# Side-chain swaps in a nanobody against an anti-sigma factor

The target was an anti-sigma regulatory factor (Ser/Thr protein kinase) from Clostridia.

Target sequence: MEDYSLQTILTSKIEAGDFSSGGEASSNLKEILRKLGVSSDIIRKIAIITYELEMNIIIHSVGGKLKARVSPQVVKVIATDKGPGIEDVDKAFQPGFSTASDSIREMGFGAGMGLCNIKQCSDQLDVETELNVGTTIVASICL

Starting nanobody, numbered sequentially along the chain: QVQLVESGGGLVQPGRSLRLSCAASGYTVGRLNNAWYRQAPGKQRELVASINFLGMTGYADSVKGRFTISRDNGKNTVYLQMNSLKPEDTAVYYCNVIFGNYWGQGTQVTVSS

Predicted starting complex, target first:
């Protein structure tokens, strides 16, 4: 489905292993949305989504791109990488460490929790992935 | 180039307090998720406290109400305030970023009479 009313408000190239710039895309998008008058609760969700997508690219890929697009009705955060792909998409979205402290895991800590946080914060989540080629994730949040 | 240096450990009596520091370089503390872990002799390393890039905190049940994680973005440093220390808190404490790929050298905390 294509929405011609969407406007690109952020495009970031994310280098693998570049922790010195880590968190920058999420911080920038948060400020852009604040200036656009988006509610603080929605900004919080988008910031979490963007952080987890950015970290996936930095940690688990050979690099990628992060884009945010907006209309009056929706914000879309799009991450594309050329990493190893996701072997089992359904399993990847389940909580990773169910035996660890739930309060710490709810804050986005723990291996394998990034996709669960993204799903939890999104109104719609689309994943296209191929092993040893890459992954595209589109997270949509209604305004 | 991420480096984490813990300090502030020591030998203390039960009921006393310590404040651990983690000086970070190679990343901006306020933009990433940071955590403290500990490892007692013969046990697996366990997550103790966490602070995410939004400033939200989480704690293991065994330390909740006694330990406080915080950060100073101006000093690029993460802290763990440990109050009401118990012998079972004896461990090497490690600070960590990005779910376990970068660790400091650890600082020993010993709580004993």
């Amino acid at each position: 489905m294509e929405d011609y009313s969407l406007q690109t408000i952020l495009t970031s190239k994310i280098e693998a292993g570049d922790f010195s710039s880590g968190g920058e895309a999420s911080s920038n998008l948060k400020e852009i949305l604040r200036k656009l008058g988006v509610s603080s609760d929605i900004i919080r969700k988008i910031a979490i989504i963007t952080y987890e997508l950015e970290m996936n690219i930095i940690i688990h890929s050979v690099g990628g791109k992060l884009k945010a697009r907006v209309s009056p009705q929706v914000v879309k955060v799009i991450a594309t990488d050329k990493g190893p792909g996701i072997e089992d998409v359904d399993k990847a979205f389940q909580p990773g460490f169910s035996t660890a402290s739930d309060s710490i895991r709810e804050m986005g800590f723990g291996a394998g929790m990034g996709l669960c946080n993204i799903k939890q914060c999104s109104d719609q989540l689309d994943v296209e992935t191929e092993l040893n080629v890459g992954t595209t994730i589109v997270a949509s949040i209604c305004l | 180039q991420v480096q984490l240096v813990e300090s502030g450990g020591g030998l203390v009596q039960p009921g006393r307090s310590l404040r651990l520091s983690c000086a970070a370089s190679g990343y901006t503390v306020g933009r990433l998720n940071n955590a403290w872990y500990r490892q007692a002799p013969g046990k697996q390393r366990e997550l103790v406290a966490s602070i995410n890039f939004l400033g939200m905190t989480g704690y293991a049940d065994s330390v909740k109400g006694r330990f406080t994680i915080s950060r100073d973005n101006g000093k690029n440093t993460v802290y763990l305030q440990m109050n009401s220390l118990k012998p079972e808190d004896t461990a090497v404490y490690y600070c960590n970023v990005i779910f376990g790929n970068y660790w400091g050298q650890g600082t020993q905390v010993t709580v004993s009479s």

Binding was never measured; all structures and outcomes here were computed predictions.

## CDR1 and its neighbours around target Tyr51

The first design combined L32I and Y59F. Leu32 in CDR1 had packed against target Gly22, Tyr51 and Met55, while Tyr59 in CDR2 had no lasting contact. Predicted affinity increased, and this became the parent sequence. Ile32 kept target Gly22 and Met55, and Phe59 grazed target Met107. Isoleucine's branching may have suited this nonpolar patch, though neither swap was tested alone.

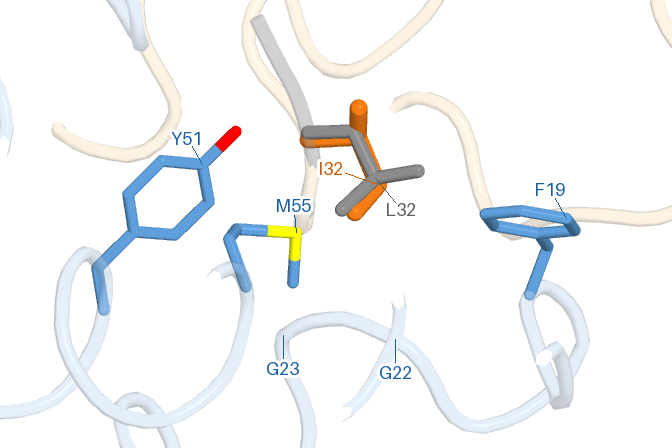
L32I beside target Gly22, Tyr51 and Met55, with the old side chain gray, the new one orange and target residues blue. Here and below, any dashes link polar atoms that lie close in one sampled model; the description keeps to bonds found in a majority of the models.

M56G and G58A changed CDR2 residues that had only brushed target Phe109 and, for Gly58, Met107. The modelled interaction stayed about the same, so the parent was kept. Gly56 grazed target Met107 and Ala58 met target Ile104, probably peripheral contacts.

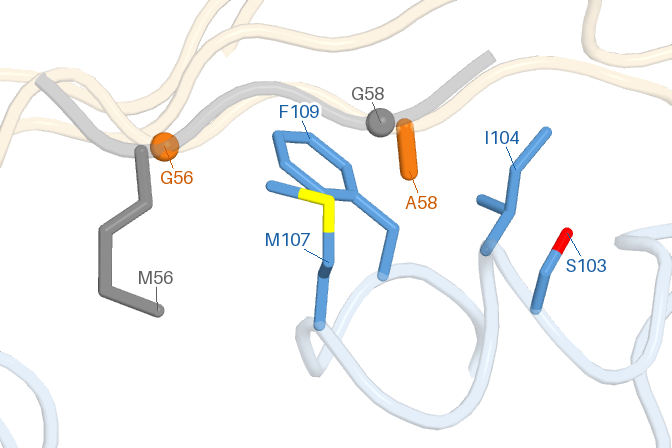
G58A and M56G near target Ile104, Met107 and Phe109.

Next came N33L and F99I. Asn33 had packed against target Tyr51 and hydrogen-bonded to it through the binder backbone; Phe99 in CDR3 had covered target Met55 and Ile59. Predicted affinity decreased sharply, with no reliable binding arrangement. Leucine retains the backbone groups, so any harm at position 33 may have involved packing or loop shape.

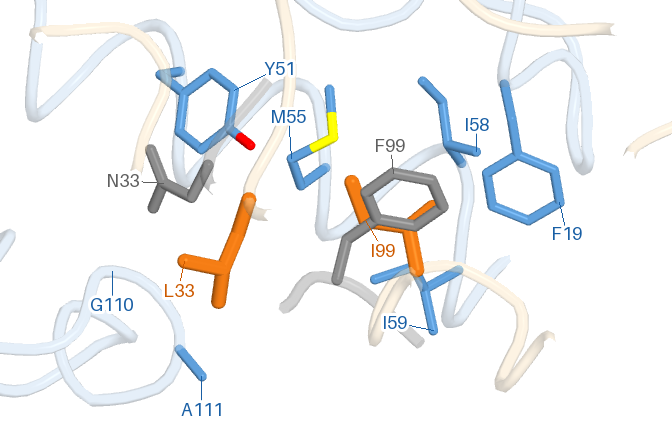
F99I and N33L near target Tyr51, Met55 and Ile59.

I32W, N33D and Y102W replaced the residues lying against target Gly22 and Met55, Tyr51, and Phe19, respectively. The modelled interaction got much weaker, and the nanobody's placement became uncertain. Tryptophan's bulk or a partly buried aspartate could have been responsible.

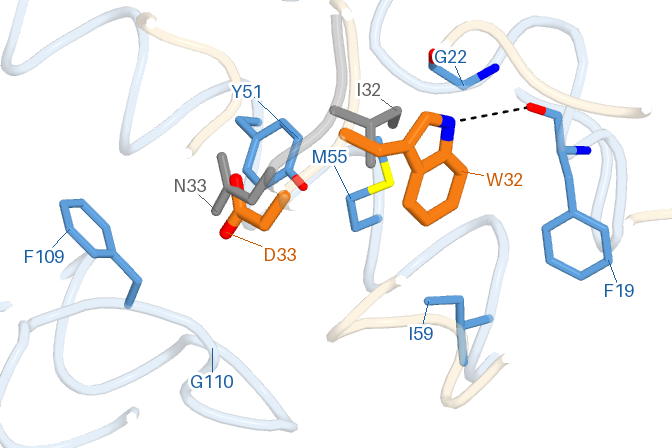
I32W and N33D near target Gly22, Tyr51 and Met55.

Y27W, I32H and F99Q altered the binder's contacts with target Phe19, Gly22, Met55 and Ile59. A large decrease in predicted affinity followed, without a dependable complex. Histidine and glutamine may have been too polar for this greasy surface.

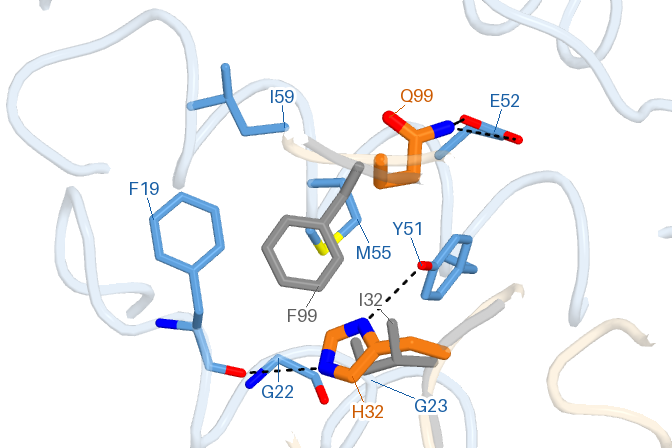
F99Q and I32H near target Gly22, Met55 and Ile59.

I32R came with M56G and the reversion F59Y. Ile32 had rested on target Gly22 and Met55, while the other two had skimmed target Phe109 and Met107. Predicted affinity decreased steeply, and no clear docking emerged. Since M56G had appeared in a neutral design and Tyr59 in the starting binder, the long, charged arginine was the likeliest cause.

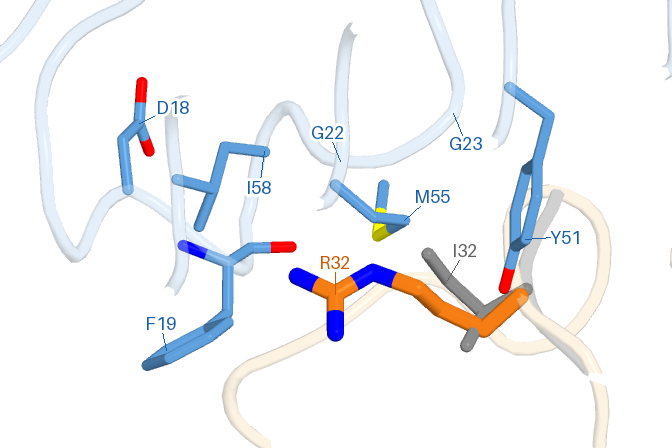
I32R, laid onto the parent's pose, near target Gly22 and Met55.

Another design joined I32H, at the same site, to S50D and Y102F. Ser50 had touched target Phe109, and Tyr102 target Phe19. The modelled interaction became far weaker, leaving the contacts unresolved. Histidine and aspartate would both have faced nonpolar groups, which probably offered little in exchange for lost water.

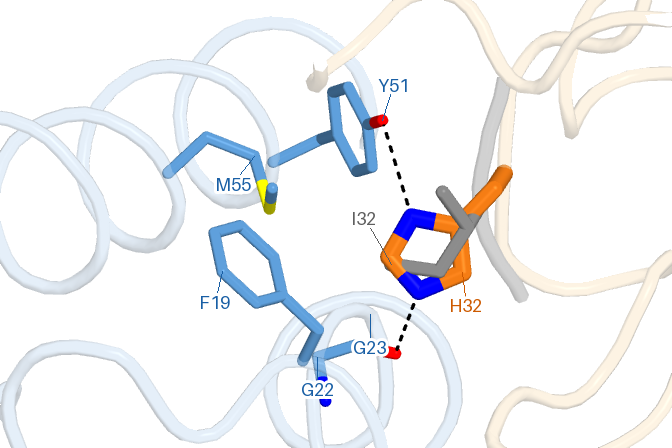
I32H near target Gly22, Tyr51 and Met55.

I32S shortened the side chain facing target Gly22 and Met55, while I98L changed a CDR3 residue then lacking a stable contact. Predicted affinity decreased greatly, and the binder could not be placed with confidence. Serine was plausibly too small and polar to replace isoleucine.

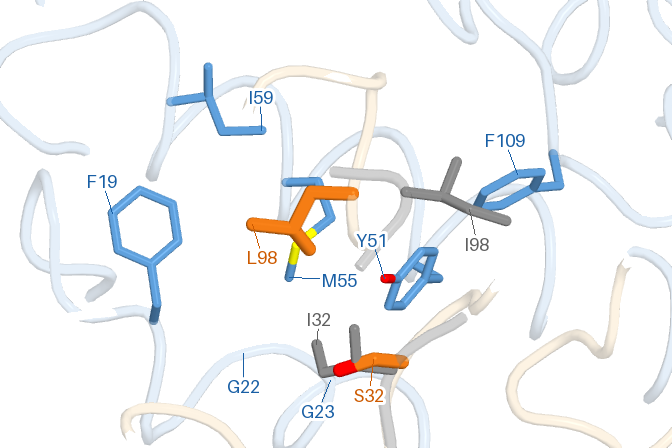
I98L and I32S near target Gly22, Met55 and Ile59.

## The helical surfaces at target Glu24 and Ile48

R31K was paired with F99G. Arg31 had lain against target Gly23 and Glu24, and Phe99 against target Met55 and Ile59. The modelled interaction got stronger, making this the parent sequence. The binder shifted: Lys31 added a salt bridge to target Glu24 and contact with Ser27, while Gly99 only grazed target Phe19 and Ile59. Binder Tyr27, Ile32 and Val97 gained packing on target Ser20, Tyr51 and Phe19, respectively, although binder Gly26 lost its backbone hydrogen bond to Ser20. The charge pair, the room freed by glycine, or both may have helped.

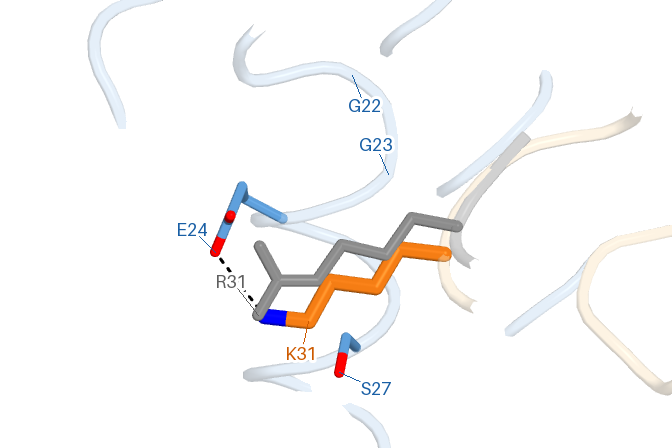
R31K near target Gly23, Glu24 and Ser27.

In CDR2, L54I and G58A were tried together. Leu54 had contacted target Arg44 and Ile48, and Gly58 had brushed target Phe109. Predicted affinity decreased. Ile54 kept only Ile48, Ala58 packed against Phe109, and CDR1 lost several recently gained contacts. Small changes in one loop may have disturbed the seating of another.

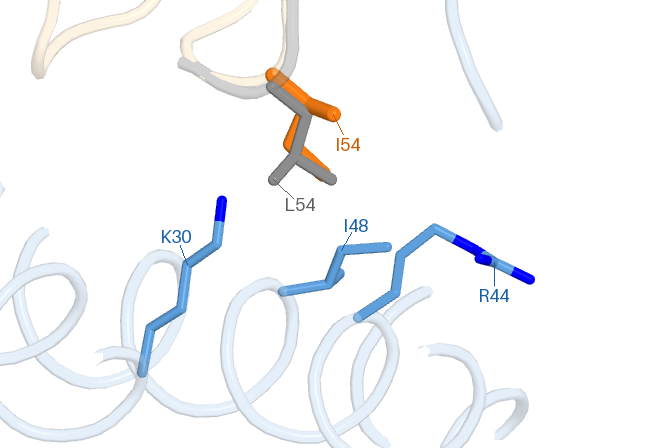
L54I near target Arg44 and Ile48.

Y27E and N33Y replaced the CDR1 partners of target Ser20 and Tyr51. The result was a much weaker modelled interaction with no trustworthy pose. Tyrosine may have crowded target Tyr51, or glutamate may have sacrificed useful aromatic packing.

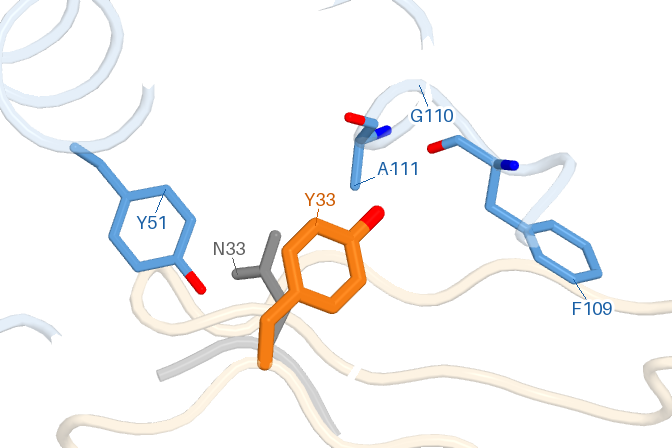
N33Y, laid onto the parent's pose, near target Tyr51 and Phe109.

F53L and G99N followed. Phe53 had spanned target Ala47, Ile48 and Tyr51, whereas Gly99 had scarcely reached target Phe19 and Ile59. The modelled interaction got weaker. In a shifted pose, Leu53 retained only Tyr51, and Asn99 hydrogen-bonded to target Glu52. That bond apparently did not repay the loss of the ring's broad coverage.

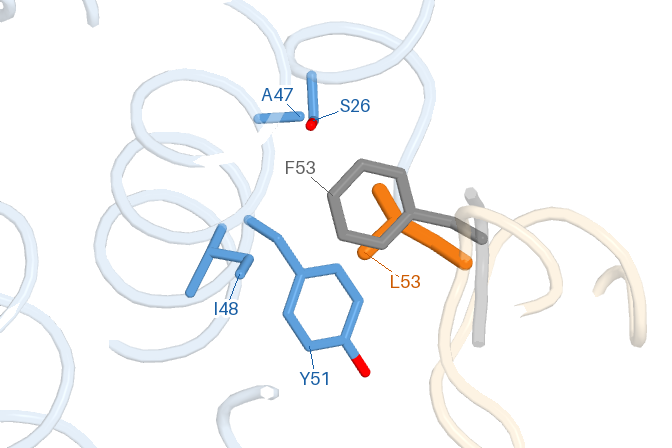
F53L near target Ala47, Ile48 and Tyr51.

N52E, L54I and Y102Q made up the next design. Binder Asn52 had no persistent contact, Leu54 had met target Arg44 and Ile48, and Tyr102 target Phe19. Predicted affinity increased, and all three swaps entered the parent sequence. Ile54 held both contacts this time, while binder Glu52 and Gln102 made no steady ones. The contacts did not explain the gain.

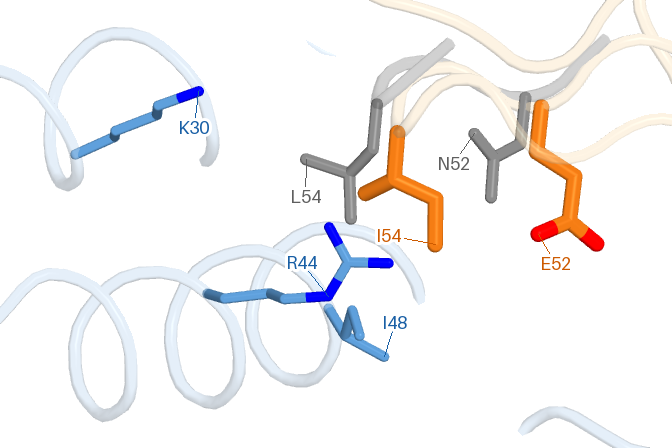
L54I and N52E near target Lys30, Arg44 and Ile48.

## CDR3, its neighbours and the target's Phe109 loop

S50F and I98Q changed residues that had touched target Phe109, and Met107 and Gly108, respectively. Predicted affinity was essentially unchanged, and the parent stayed. The binder moved, with Phe50 against target Ile104 and Phe109, and Gln98 hydrogen-bonded to target Tyr51. Losses elsewhere, including binder Leu47 against Phe109, may have offset these gains.

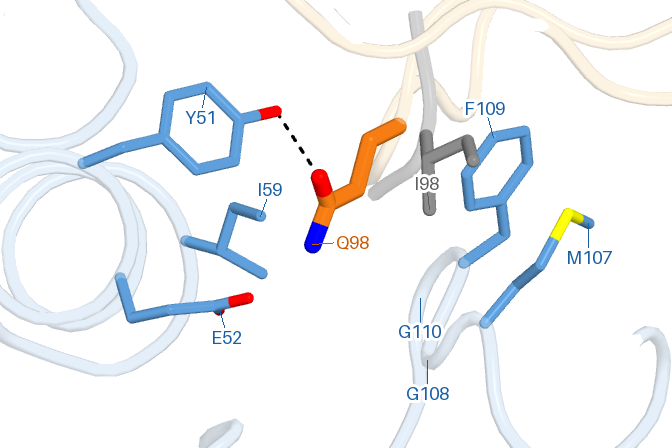
I98Q near target Tyr51, Met107 and Phe109.

N33M and F53I replaced two partners of target Tyr51, and V97Y a partner of target Phe19. The modelled interaction weakened drastically, yielding no credible arrangement. Disturbing the packing around both aromatic residues at once was perhaps too much.

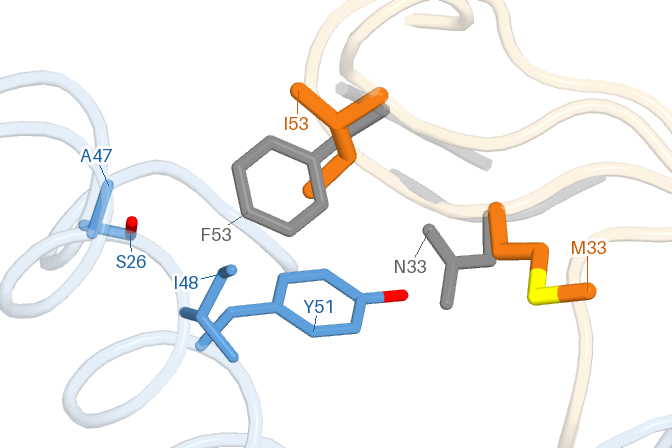
F53I and N33M, laid onto the parent's pose, near target Ile48 and Tyr51.

F53Y added a hydroxyl to the ring covering target Ala47, Ile48 and Tyr51, while G58N and G100F replaced glycines skimming target Phe109 and Phe19. Predicted affinity decreased markedly. Asn58 and Phe100 packed against those phenylalanines, but the binder shifted, and Tyr53 hydrogen-bonded to target Ser26 while leaving Ala47 and Ile48. The hydroxyl may have drawn the ring off its nonpolar seat.

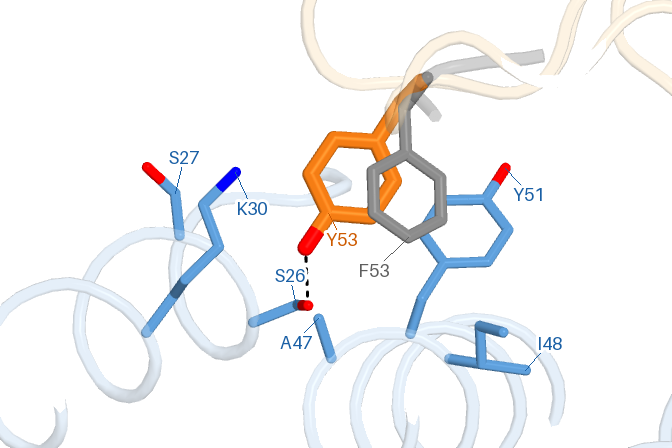
F53Y near target Ser26, Ala47, Ile48 and Tyr51.

Y27E was combined with G99R. Tyr27 had rested on target Ser20, and Gly99 had lightly touched target Phe19, Ile59, Glu106 and Met107. The modelled interaction got far weaker, with no convincing placement. Arginine may have been hard to accommodate, but both designs containing Y27E fared poorly, so either swap could have mattered.

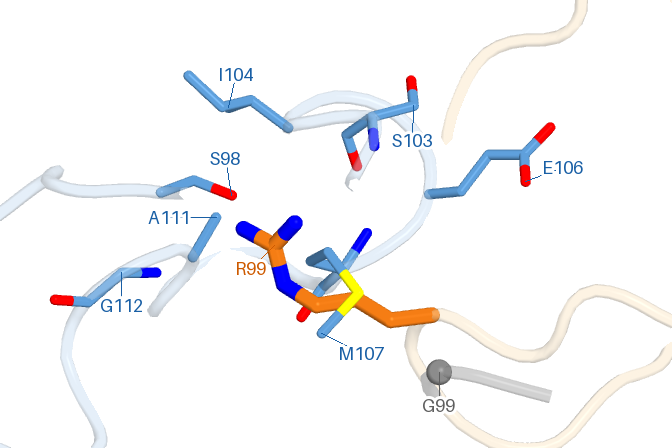
G99R, laid onto the parent's pose, near target Glu106 and Met107.

G99Y filled the same loosely contacted position, and N101R replaced an asparagine grazing target Phe19. Predicted affinity showed a large decrease. Tyr99 met target Ile59 and Ile104 and hydrogen-bonded to the target's Gly112 backbone, while Arg101 formed a salt bridge with target Asp102. However, binder Tyr27 and Lys31 lost packing on target Ser20, Glu24 and Ser27, suggesting that CDR3's gains came at CDR1's expense.

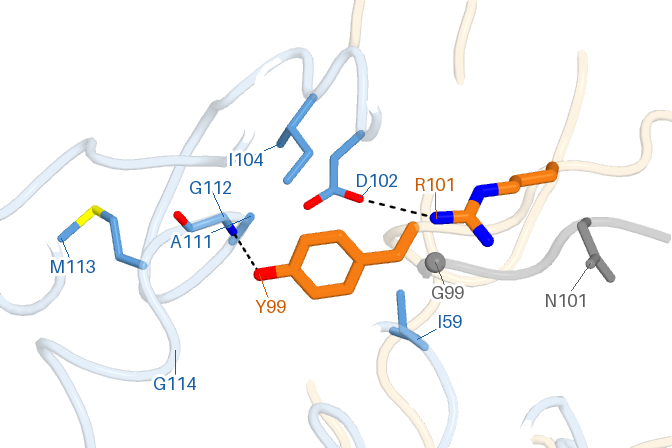
G99Y and N101R near target Ile59, Asp102, Ile104 and Gly112.

## The interface as a whole

The best design carried R31K, L32I, N52E, L54I, Y59F, F99G and Y102Q. Its modelled interaction was far stronger than the starting nanobody's, although its interface was predicted with only moderate confidence.

Final sequence: QVQLVESGGGLVQPGRSLRLSCAASGYTVGKINNAWYRQAPGKQRELVASIEFIGMTGFADSVKGRFTISRDNGKNTVYLQMNSLKPEDTAVYYCNVIGGNQWGQGTQVTVSS

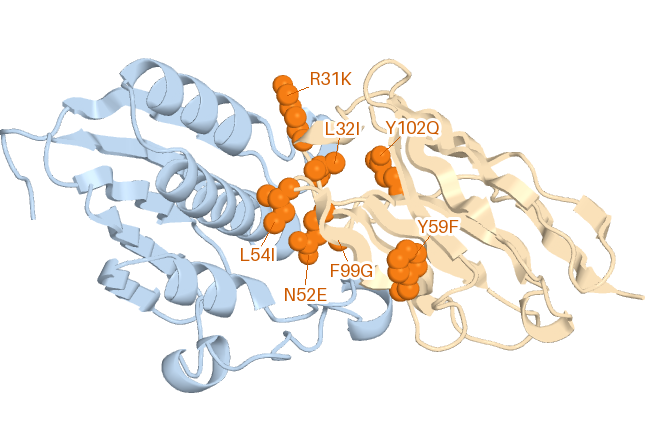
The final complex, with the target pale blue, the binder pale orange and side chains differing from the start as orange spheres.

Because swaps always came in groups, preferences at single positions remained inferences. In CDR1, the predictions favored Tyr27 against target Ser20, lysine at 31 beside target Glu24, a branched nonpolar residue at 32 against target Met55, and asparagine at 33 beside target Tyr51. In CDR2, they favored phenylalanine at 53 and an aliphatic residue at 54 over target Ile48. Binder Val2 and Val97 covered target Phe19, while binder Tyr37, Leu47, Ser50, Ala60 and Ile98 held the target stretch from Glu106 to Phe109, with glycine preferred at binder position 99.

The predictions disfavored designs with polar or bulky residues at binder position 32, glutamate at 27, or replacements for Asn33 and Phe53. New hydrogen bonds and salt bridges were no guarantee of higher predicted affinity when existing packing was lost.